Scientist: Here is a starting nanobody against a Uma2 family endonuclease from a Chloroflexota bacterium.

Target: MPDVAFISKARQPEPSHEAHNPNAPDLAVEVLSPSDDPGDLRIKVTNYLAAGTVVWVVDPDKKVVEIHAPGKRADRLGMKETISGGDVLPGFALAVKEVFPG

Nanobody: QVQLQESGGGLVQAGGSLRLSCAASGSISSFFLMDWDRQAPGKQRELVATIFSGGVITYADSVKGRFTISRDNAKNTVYLQMNSLKPEDTAVYYCNARLEILGGPEDEYWGQGTQVTVSS

The predicted pose of the binder on its target:
């Protein structure tokens, strides 16, 4: 499961089936920890992409966010850059430096 | 170090087909992903197709239904079958490999490119 998930109304149209929804989220956010297995992360990200899910991978140690979207080259964003919500969160912008306290 | 060599480019009439190959010097089954990218003159390089280590495949919208990426792990080779070619597909096509998710630039390798030219 992702650490954070976003599901639009268009992607999850059945309100009574939230626990049984077969659709993947529009956006998954994965926050790395020191104990994470890189092999498990590969599998998660590739499964999200196969389902049409945009994935933000957050590395607190390196202070980067890597954005993966189906059919698009991954973007690696550092502390001087800004995350765009793209099509999944239109109009959303979040400076990478605001993701990491400090 | 990983070395990548593309082949199979050439001149083809619109509506025609080409098959590109990318031979790798390493075991491609261990890579996080391999891509085909392309760059037309005066344009930025754009992603065409990706095959991930687990066999998941994604395509750019502009090529869906016309192009197919595949691989042969025994030959350490990735292919791009390009059908229904249009003049807009004219570009240098590059093979790319990323060894690790969240790896730095030292874990990414590019081939030298192969020219595809689609005439009307």
């Amino acid at each position: 499961m992702p650490d954070v998930a976003f599901i639009s109304k268009a992607r999850q149209p059945e309100p009574s089936h939230e626990a049984h929804n077969p659709n993947a989220p529009d956006l998954a956010v994965e926050v790395l920890s020191p104990s994470d297995d890189p092999g498990d992360l590969r599998i998660k990200v590739t499964n999200y992409l196969a389902a049409g899910t945009v994935v933000w991978v957050v590395d607190p140690d390196k202070k980067v966010v890597e954005i993966h979207a189906p059919g698009k080259r991954a973007d690696r964003l550092g502390m001087k850059e800004t995350i765009s919500g793209g099509d999944v969160l239109p109009g959303f912008a979040l400076a990478v430096k605001e993701v990491f306290p400090g | 170090q990983v070395q990548l060599q593309e082949s199979g480019g050439g001149l083809v009439q619109a509506g025609g087909s080409l098959r590109l190959s990318c031979a790798a010097s390493g075991s491609i089954s261990s890579f996080f992903l391999m891509d085909w990218d392309r760059q037309a003159p005066g344009k930025q390089r754009e992603l065409v197709a990706t095959i991930f280590s687990g066999g998941v495949i994604t395509y750019a919208d502009s090529v869906k239904g016309r192009f197919t990426i595949s691989r042969d792990n025994a030959k350490n080779t990735v292919y791009l079958q390009m059908n229904s070619l249009k003049p807009e597909d004219t570009a240098v096509y590059y093979c790319n490999a990323r060894l690790e998710i969240l790896g730095g630039p030292e874990d990414e390798y590019w081939g030298q490119g192969t020219q595809v030219t689609v005439s009307s």

How does it sit?

Colleague: The structures are modeled, so every contact and binding effect is a prediction rather than a measurement. Numbering runs sequentially along each chain. Nanobody Phe32, Phe52, Val56 and Ile101 lie against the target helix bearing Arg42 and Thr46, while Leu102 reaches the neighboring strands. Nanobody Arg98 forms a salt bridge with target Glu66, and nanobody Asp35, Asp37 and Glu108 all pair with target Arg73.

Scientist: Estimate whether p.Phe32Gln/p.Glu108Pro improves, impairs or maintains binding.

Colleague: It likely impairs it severely. The changes remove a CDR1 ring resting on target Arg42 and His68, and a CDR3 salt bridge to target Arg73. No reliable pose emerges, and the two effects cannot be separated.

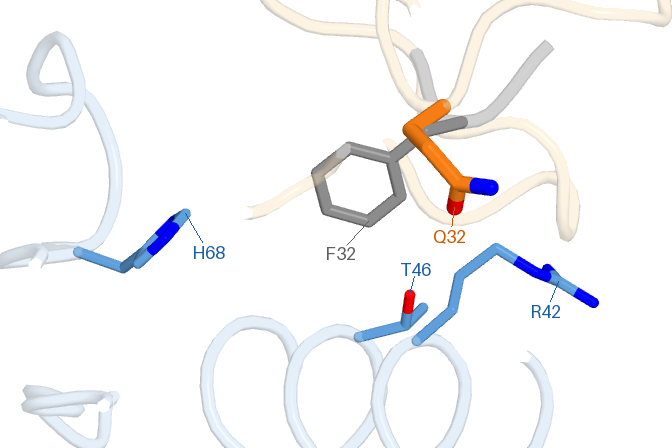
The p.Phe32Gln change near target Arg42, Thr46 and His68, with the old side chain gray, the new one orange and target residues blue. Only one of the repeated predictions is pictured each time, with dashes for its possible hydrogen bonds; a bond that most other predictions lack is treated as absent in the text.

Scientist: Give me a call on p.Ser30Asp/p.Phe32Leu/p.Phe52Trp: keep, cut or indifferent?

Colleague: Cut; predicted binding worsens. In the parent sequence, Ser30 has a backbone hydrogen bond to target Arg42, Phe32 covers target Arg42 and His68, and Phe52 meets target Thr46 and Leu49. Resizing both rings may spoil the fit, but the new pose is too uncertain to tell.

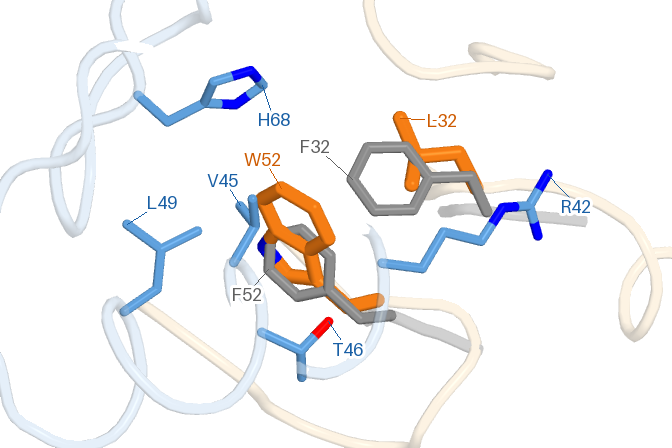
The p.Phe52Trp and p.Phe32Leu changes with target Arg42, Thr46, Leu49 and His68.

Scientist: Verdict on p.Arg98Pro?

Colleague: Predicted detrimental, with no dependable pose. Proline cannot replace the CDR3 arginine's salt bridge to target Glu66, and it also constrains the backbone. Either could matter.

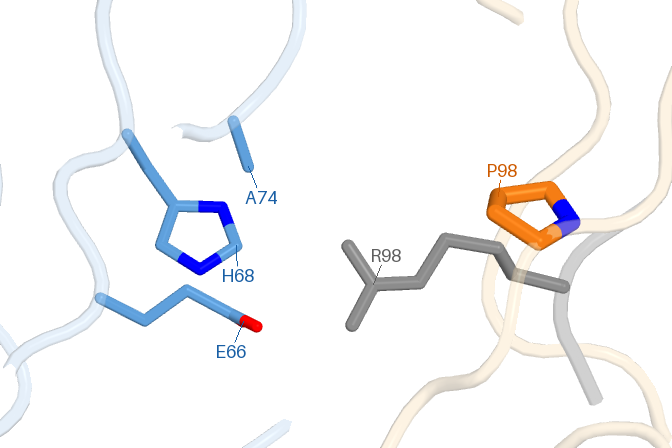
The p.Arg98Pro variant laid onto the parent sequence's pose, near target Glu66 and His68.

Scientist: Does p.Leu33Ser show enhanced affinity over the parent sequence?

Colleague: Yes, enhanced in the prediction, so this becomes the parent sequence. Neither residue at this CDR1 position touches the target consistently, but nanobody Ile101 gains contact with target His68. The smaller side chain may help indirectly, by letting the loops settle differently.

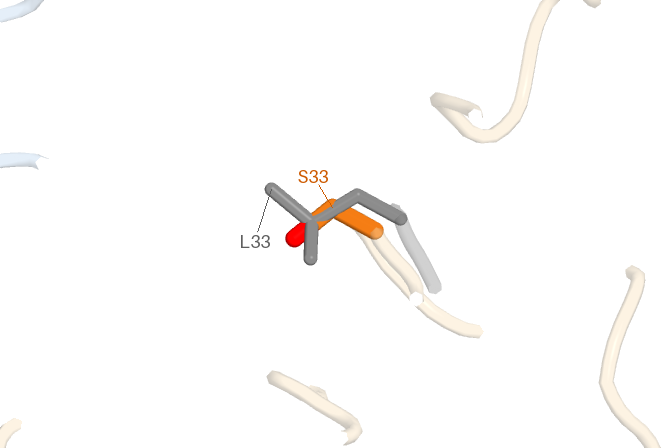
The p.Leu33Ser change, with no target residue close enough to draw.

Scientist: What would you expect from p.Glu108Ser?

Colleague: It likely maintains binding, and the parent sequence stays. Serine gives up the salt bridge to target Arg73 and makes no lasting contact. Perhaps nanobody Asp35 and Asp37 already supply enough negative charge there.

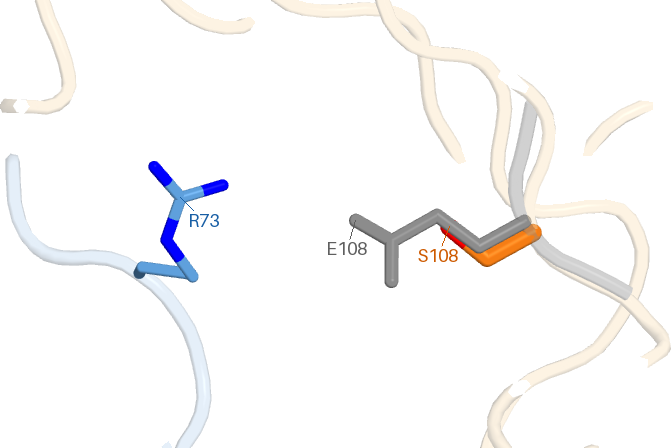
The p.Glu108Ser change beside target Arg73.

Scientist: Keep or cut p.Leu99Ala/p.Ile101Thr/p.Gly104Gln?

Colleague: Cut; predicted binding falls sharply. In CDR3, Ala99 retains the backbone bond to target Arg42, and Gln104 only grazes target Lys62. Thr101 still meets target Leu41 and Val45 but loses His68. Despite gains elsewhere, nanobody Leu102 also loses a backbone bond to target Arg76. A smaller, polar residue at 101 may suit this greasy patch poorly, though it is not tested alone.

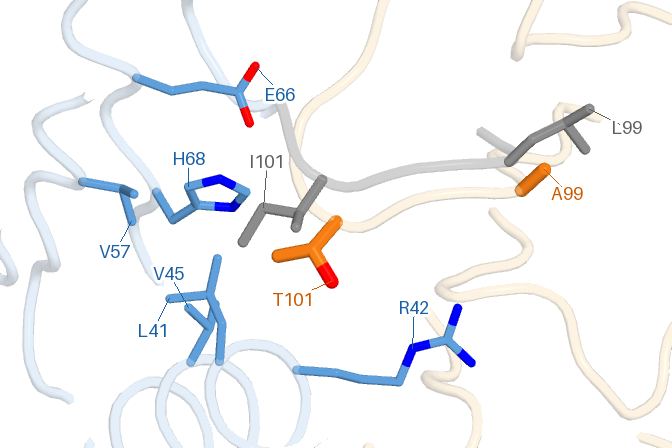
The p.Ile101Thr and p.Leu99Ala changes with target Leu41, Arg42, Val45 and His68.

Scientist: Your verdict on p.Arg98His/p.Glu100Asp?

Colleague: Strongly detrimental in the model, with no trustworthy pose. The original CDR3 residues form salt bridges to target Glu66 and Arg42, respectively. Both replacements are shorter, and histidine is mostly uncharged, which could weaken that pairing.

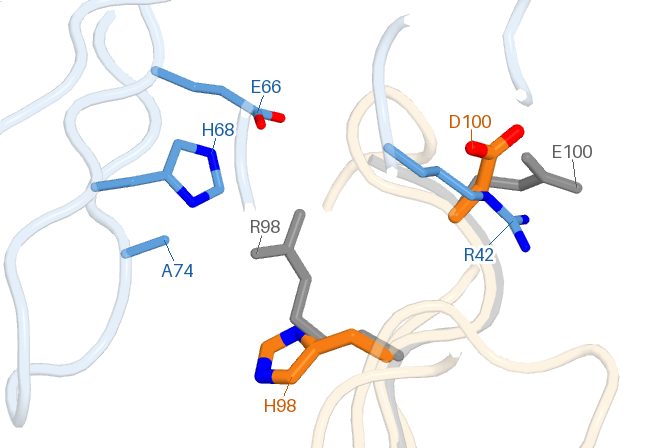
The p.Arg98His and p.Glu100Asp changes near target Glu66 and Arg42.

Scientist: Does p.Val56Leu bind more tightly?

Colleague: No, predicted affinity is comparable, so valine stays. In CDR2, leucine adds target Leu49 to the existing Thr46 and Ala50 contacts. Nanobody Leu102 also reaches target Asp59, but nanobody Leu47 loses target Gly71. Extra contact need not bring a net gain.

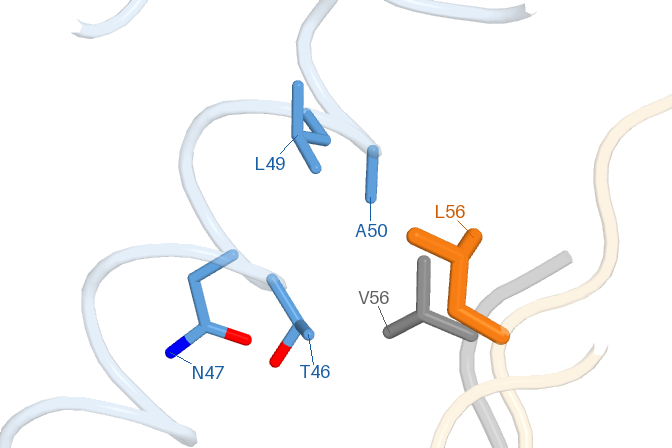
The p.Val56Leu change against target Thr46, Leu49 and Ala50.

Scientist: Estimate the effect of p.Asp35Gly/p.Val56Thr/p.Gly103Ala.

Colleague: It likely impairs binding. Gly35 forfeits a salt bridge to target Arg73, and the more polar Thr56 only brushes target Thr46 and Ala50. Ala103 gains a backbone bond to target Glu66, while nanobody Phe32 and Ile101 stop packing against target His68. The losses seem to outweigh the gains, with no single culprit.

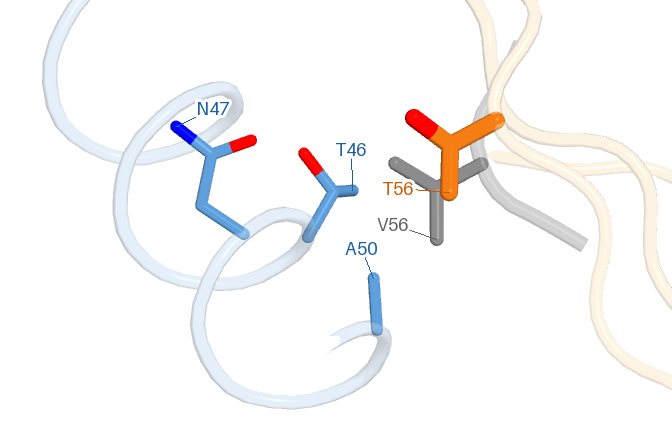
The p.Val56Thr change beside target Thr46 and Ala50.

Scientist: Your call on p.Phe52Val/p.Tyr59Asp?

Colleague: Cut; predicted binding is much worse, and the pose is unresolved. Both sit in CDR2, where Phe52 covers target Thr46 and Leu49 and Tyr59 scarcely reaches target Gly71. Valine may be too small to replace the ring, although losing the tyrosine could also matter.

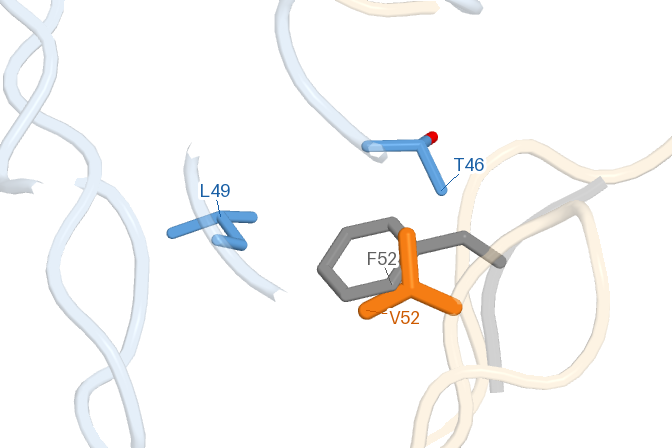
The p.Phe52Val change near target Thr46 and Leu49.

Scientist: Verdict on p.Thr58Asp/p.Leu99Lys?

Colleague: Predicted beneficial, and both enter the parent sequence. In CDR2, Thr58 hardly touches the target, whereas Asp58 rests against target Pro70 and hydrogen-bonds to the Gly71 backbone. A carboxylate is a good partner for an exposed loop amide. Lys99 preserves the backbone bond to target Arg42, and nanobody Gly103 gains one to target Arg76. The pair shares the credit.

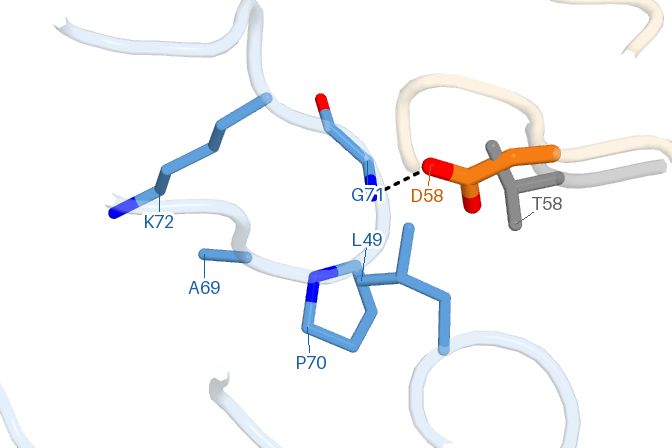
The p.Thr58Asp change beside target Pro70 and Gly71.

Scientist: Does p.Glu100Asp/p.Glu106Asp enhance affinity?

Colleague: No, it is predicted to diminish. Asp100 still pairs with target Arg42, and position 106 has no stable contact either way. Nanobody Gly103 loses its bond to target Arg76, so shortening these acids may shift CDR3 even with the charges preserved.

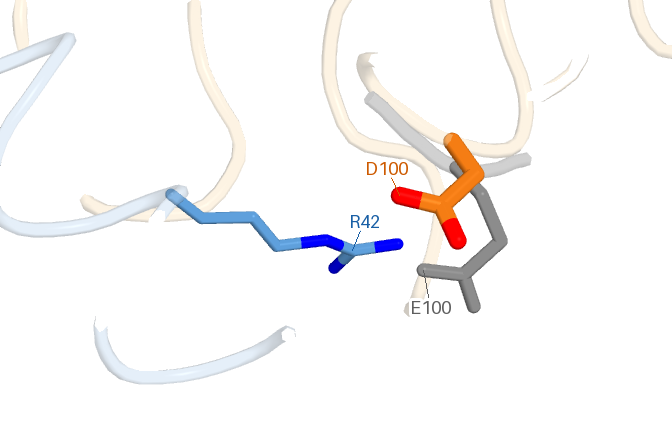
The p.Glu100Asp change beside target Arg42.

Scientist: How would p.Phe32Gln/p.Phe52Gln affect binding?

Colleague: It likely impairs it greatly. Gln32 only skims target Leu49 and His68. Gln52 leaves the helix and hydrogen-bonds to the backbone of target Ala69, Gly71 and Lys72, while nanobody Lys99 loses its bond to target Arg42. New polar bonds apparently cannot make up for the packing of two rings.

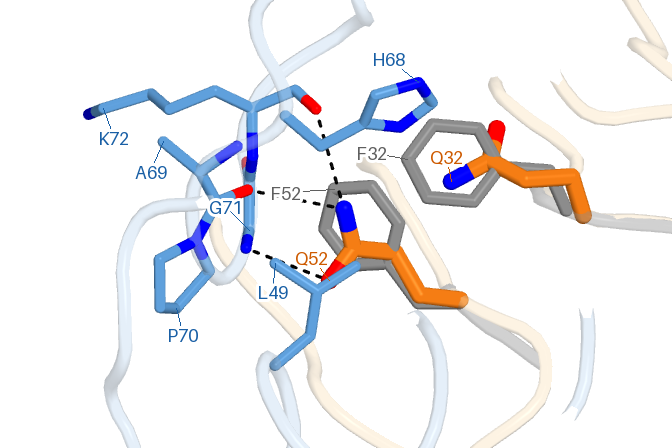
The p.Phe52Gln and p.Phe32Gln changes, with the old binder laid onto the new pose, near target Leu49, His68, Ala69, Gly71 and Lys72.

Scientist: Keep, cut or indifferent on p.Ser53Tyr/p.Arg98His?

Colleague: Cut; expected binding drops steeply. In CDR2, Tyr53 lies against target Arg42, which serine only grazes. However, His98 loses the salt bridge to target Glu66, and nanobody Gly103 loses its bond to target Arg76. The missing arginine is a plausible cause, though tyrosine's bulk may contribute.

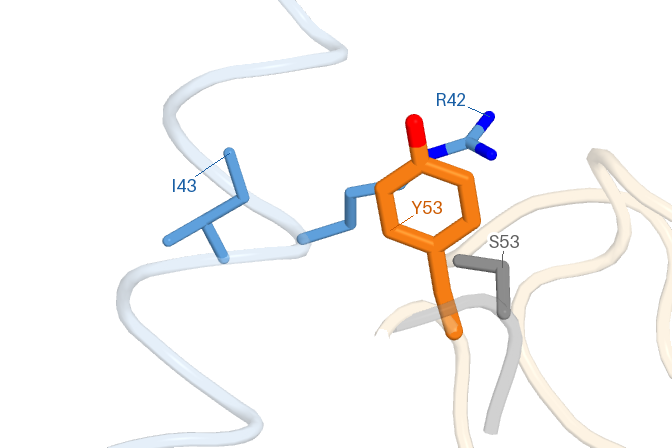
The p.Ser53Tyr change near target Arg42 and Ile43.

Scientist: And the verdict on p.Phe31Gln?

Colleague: Highly detrimental in the prediction, leaving no credible pose. Phe31 makes only glancing contact with target Arg42, so the contacts do not explain this. The ring might support the shape of CDR1.

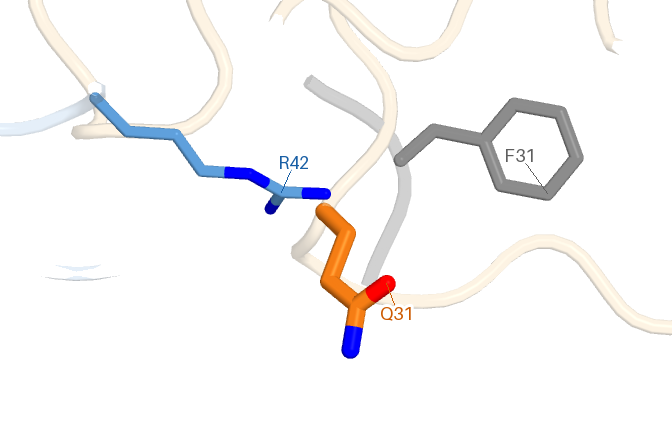
The p.Phe31Gln variant laid onto the parent sequence's pose, near target Arg42.

Scientist: Is affinity higher with p.Asp58Leu?

Colleague: No, predicted affinity is lower. Leucine meets target Leu49 but gives up the Pro70 contact and the Gly71 hydrogen bond. This lone change suggests that the polar link to the target's loop is worth more here than added hydrophobic contact.

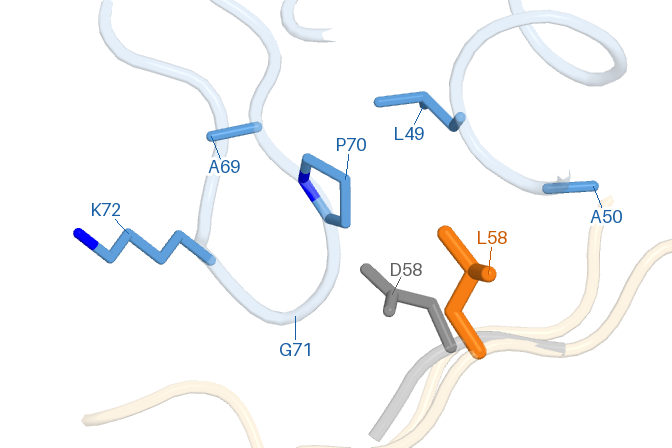
The p.Asp58Leu change near target Leu49, Pro70 and Gly71.

Scientist: Estimate what p.Gly54Thr/p.Ile101Leu/p.Glu108Asn does.

Colleague: It likely improves binding, and all three join the parent sequence. Where glycine offers no steady contact in CDR2, Thr54 nestles against target Arg42, Ile43 and Thr46, hydrogen-bonding to the last. Nanobody Ser53 also gains a bond to target Arg42. Leu101 retains target Leu41 and His68 but loses Val45, and Asn108 drops the salt bridge to target Arg73. Threonine's mix of methyl and hydroxyl seems suited to the helix, but its contribution is not isolated.

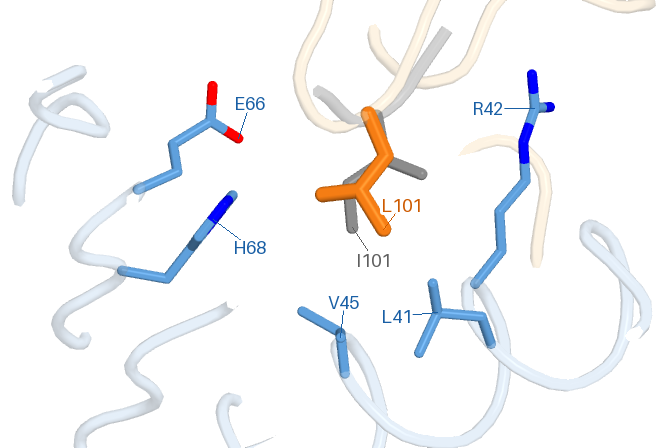
The p.Ile101Leu change among target Leu41, Val45 and His68.

Scientist: Give me a call on p.Arg98His/p.Leu101Lys.

Colleague: Cut; modeled binding is far weaker, with no convincing pose. This removes the arginine that pairs with target Glu66 and puts a charge where leucine meets target Leu41 and His68. Both could be costly.

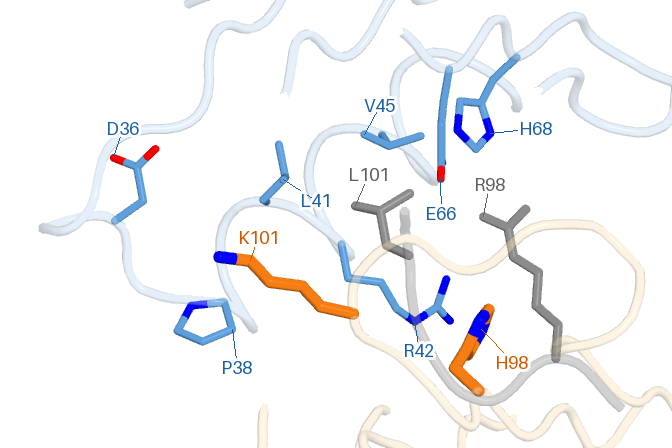
The p.Leu101Lys and p.Arg98His changes near target Leu41, Glu66 and His68.

Scientist: Verdict on p.Ser30Gln/p.Thr54Trp?

Colleague: Predicted to be very detrimental. Gln30 keeps the backbone bond to target Arg42, and Trp54 keeps threonine's partners. Yet nanobody Ser53, Lys99 and Glu100 all lose their links to target Arg42, while Phe31 and Leu101 gain some. The larger side chains may rearrange the network around that arginine.

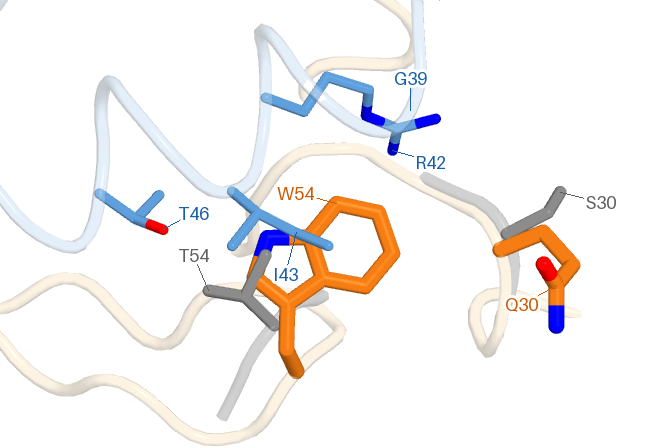
The p.Thr54Trp and p.Ser30Gln changes near target Arg42, Ile43 and Thr46.

Scientist: Which design comes out best overall?

Colleague: The one carrying p.Leu33Ser/p.Gly54Thr/p.Thr58Asp/p.Leu99Lys/p.Ile101Leu/p.Glu108Asn. It is predicted to bind far better than the start, with a confidently modeled interface.

Final sequence: QVQLQESGGGLVQAGGSLRLSCAASGSISSFFSMDWDRQAPGKQRELVATIFSTGVIDYADSVKGRFTISRDNAKNTVYLQMNSLKPEDTAVYYCNARKELLGGPEDNYWGQGTQVTVSS

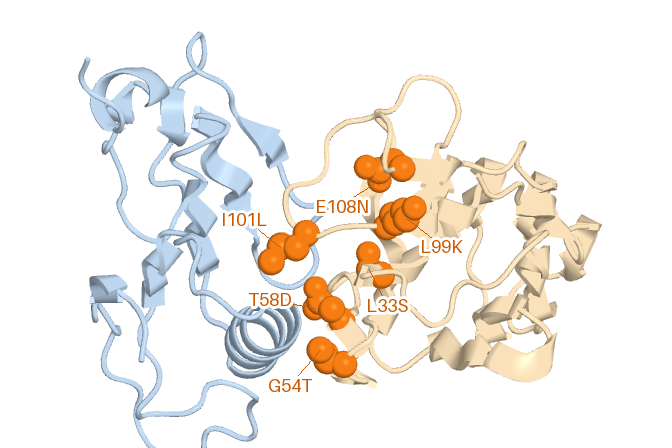
The final complex, with the target pale blue, the binder pale orange and side chains that differ from the start as orange spheres.

Scientist: So what does this target want from a binder?

Colleague: The predictions favor hydrophobic packing bordered by well-placed polar groups. Along the target's helix and His68, that means phenylalanines at nanobody positions 32 and 52, valine or leucine at 56, and leucine or isoleucine at 101, with Leu102 reaching the strands. Target Arg42 is a hub, engaged by nanobody Ser53, Thr54, Glu100 and the backbone at 30 and 99. Nanobody Arg98 pairs with target Glu66, Asp58 bonds to the target's Gly71 backbone, and Asp35 and Asp37 meet target Arg73, where a third acid at 108 appears dispensable.

The predictions also favor Ser33 and Phe31 in the nanobody, although neither makes much contact. They argue against replacing Arg98 or putting leucine at 58. Less firmly, since these changes come in combinations, they argue against losing the rings at 32 and 52, making 101 polar, shortening Glu100 or crowding target Arg42 with bulky side chains.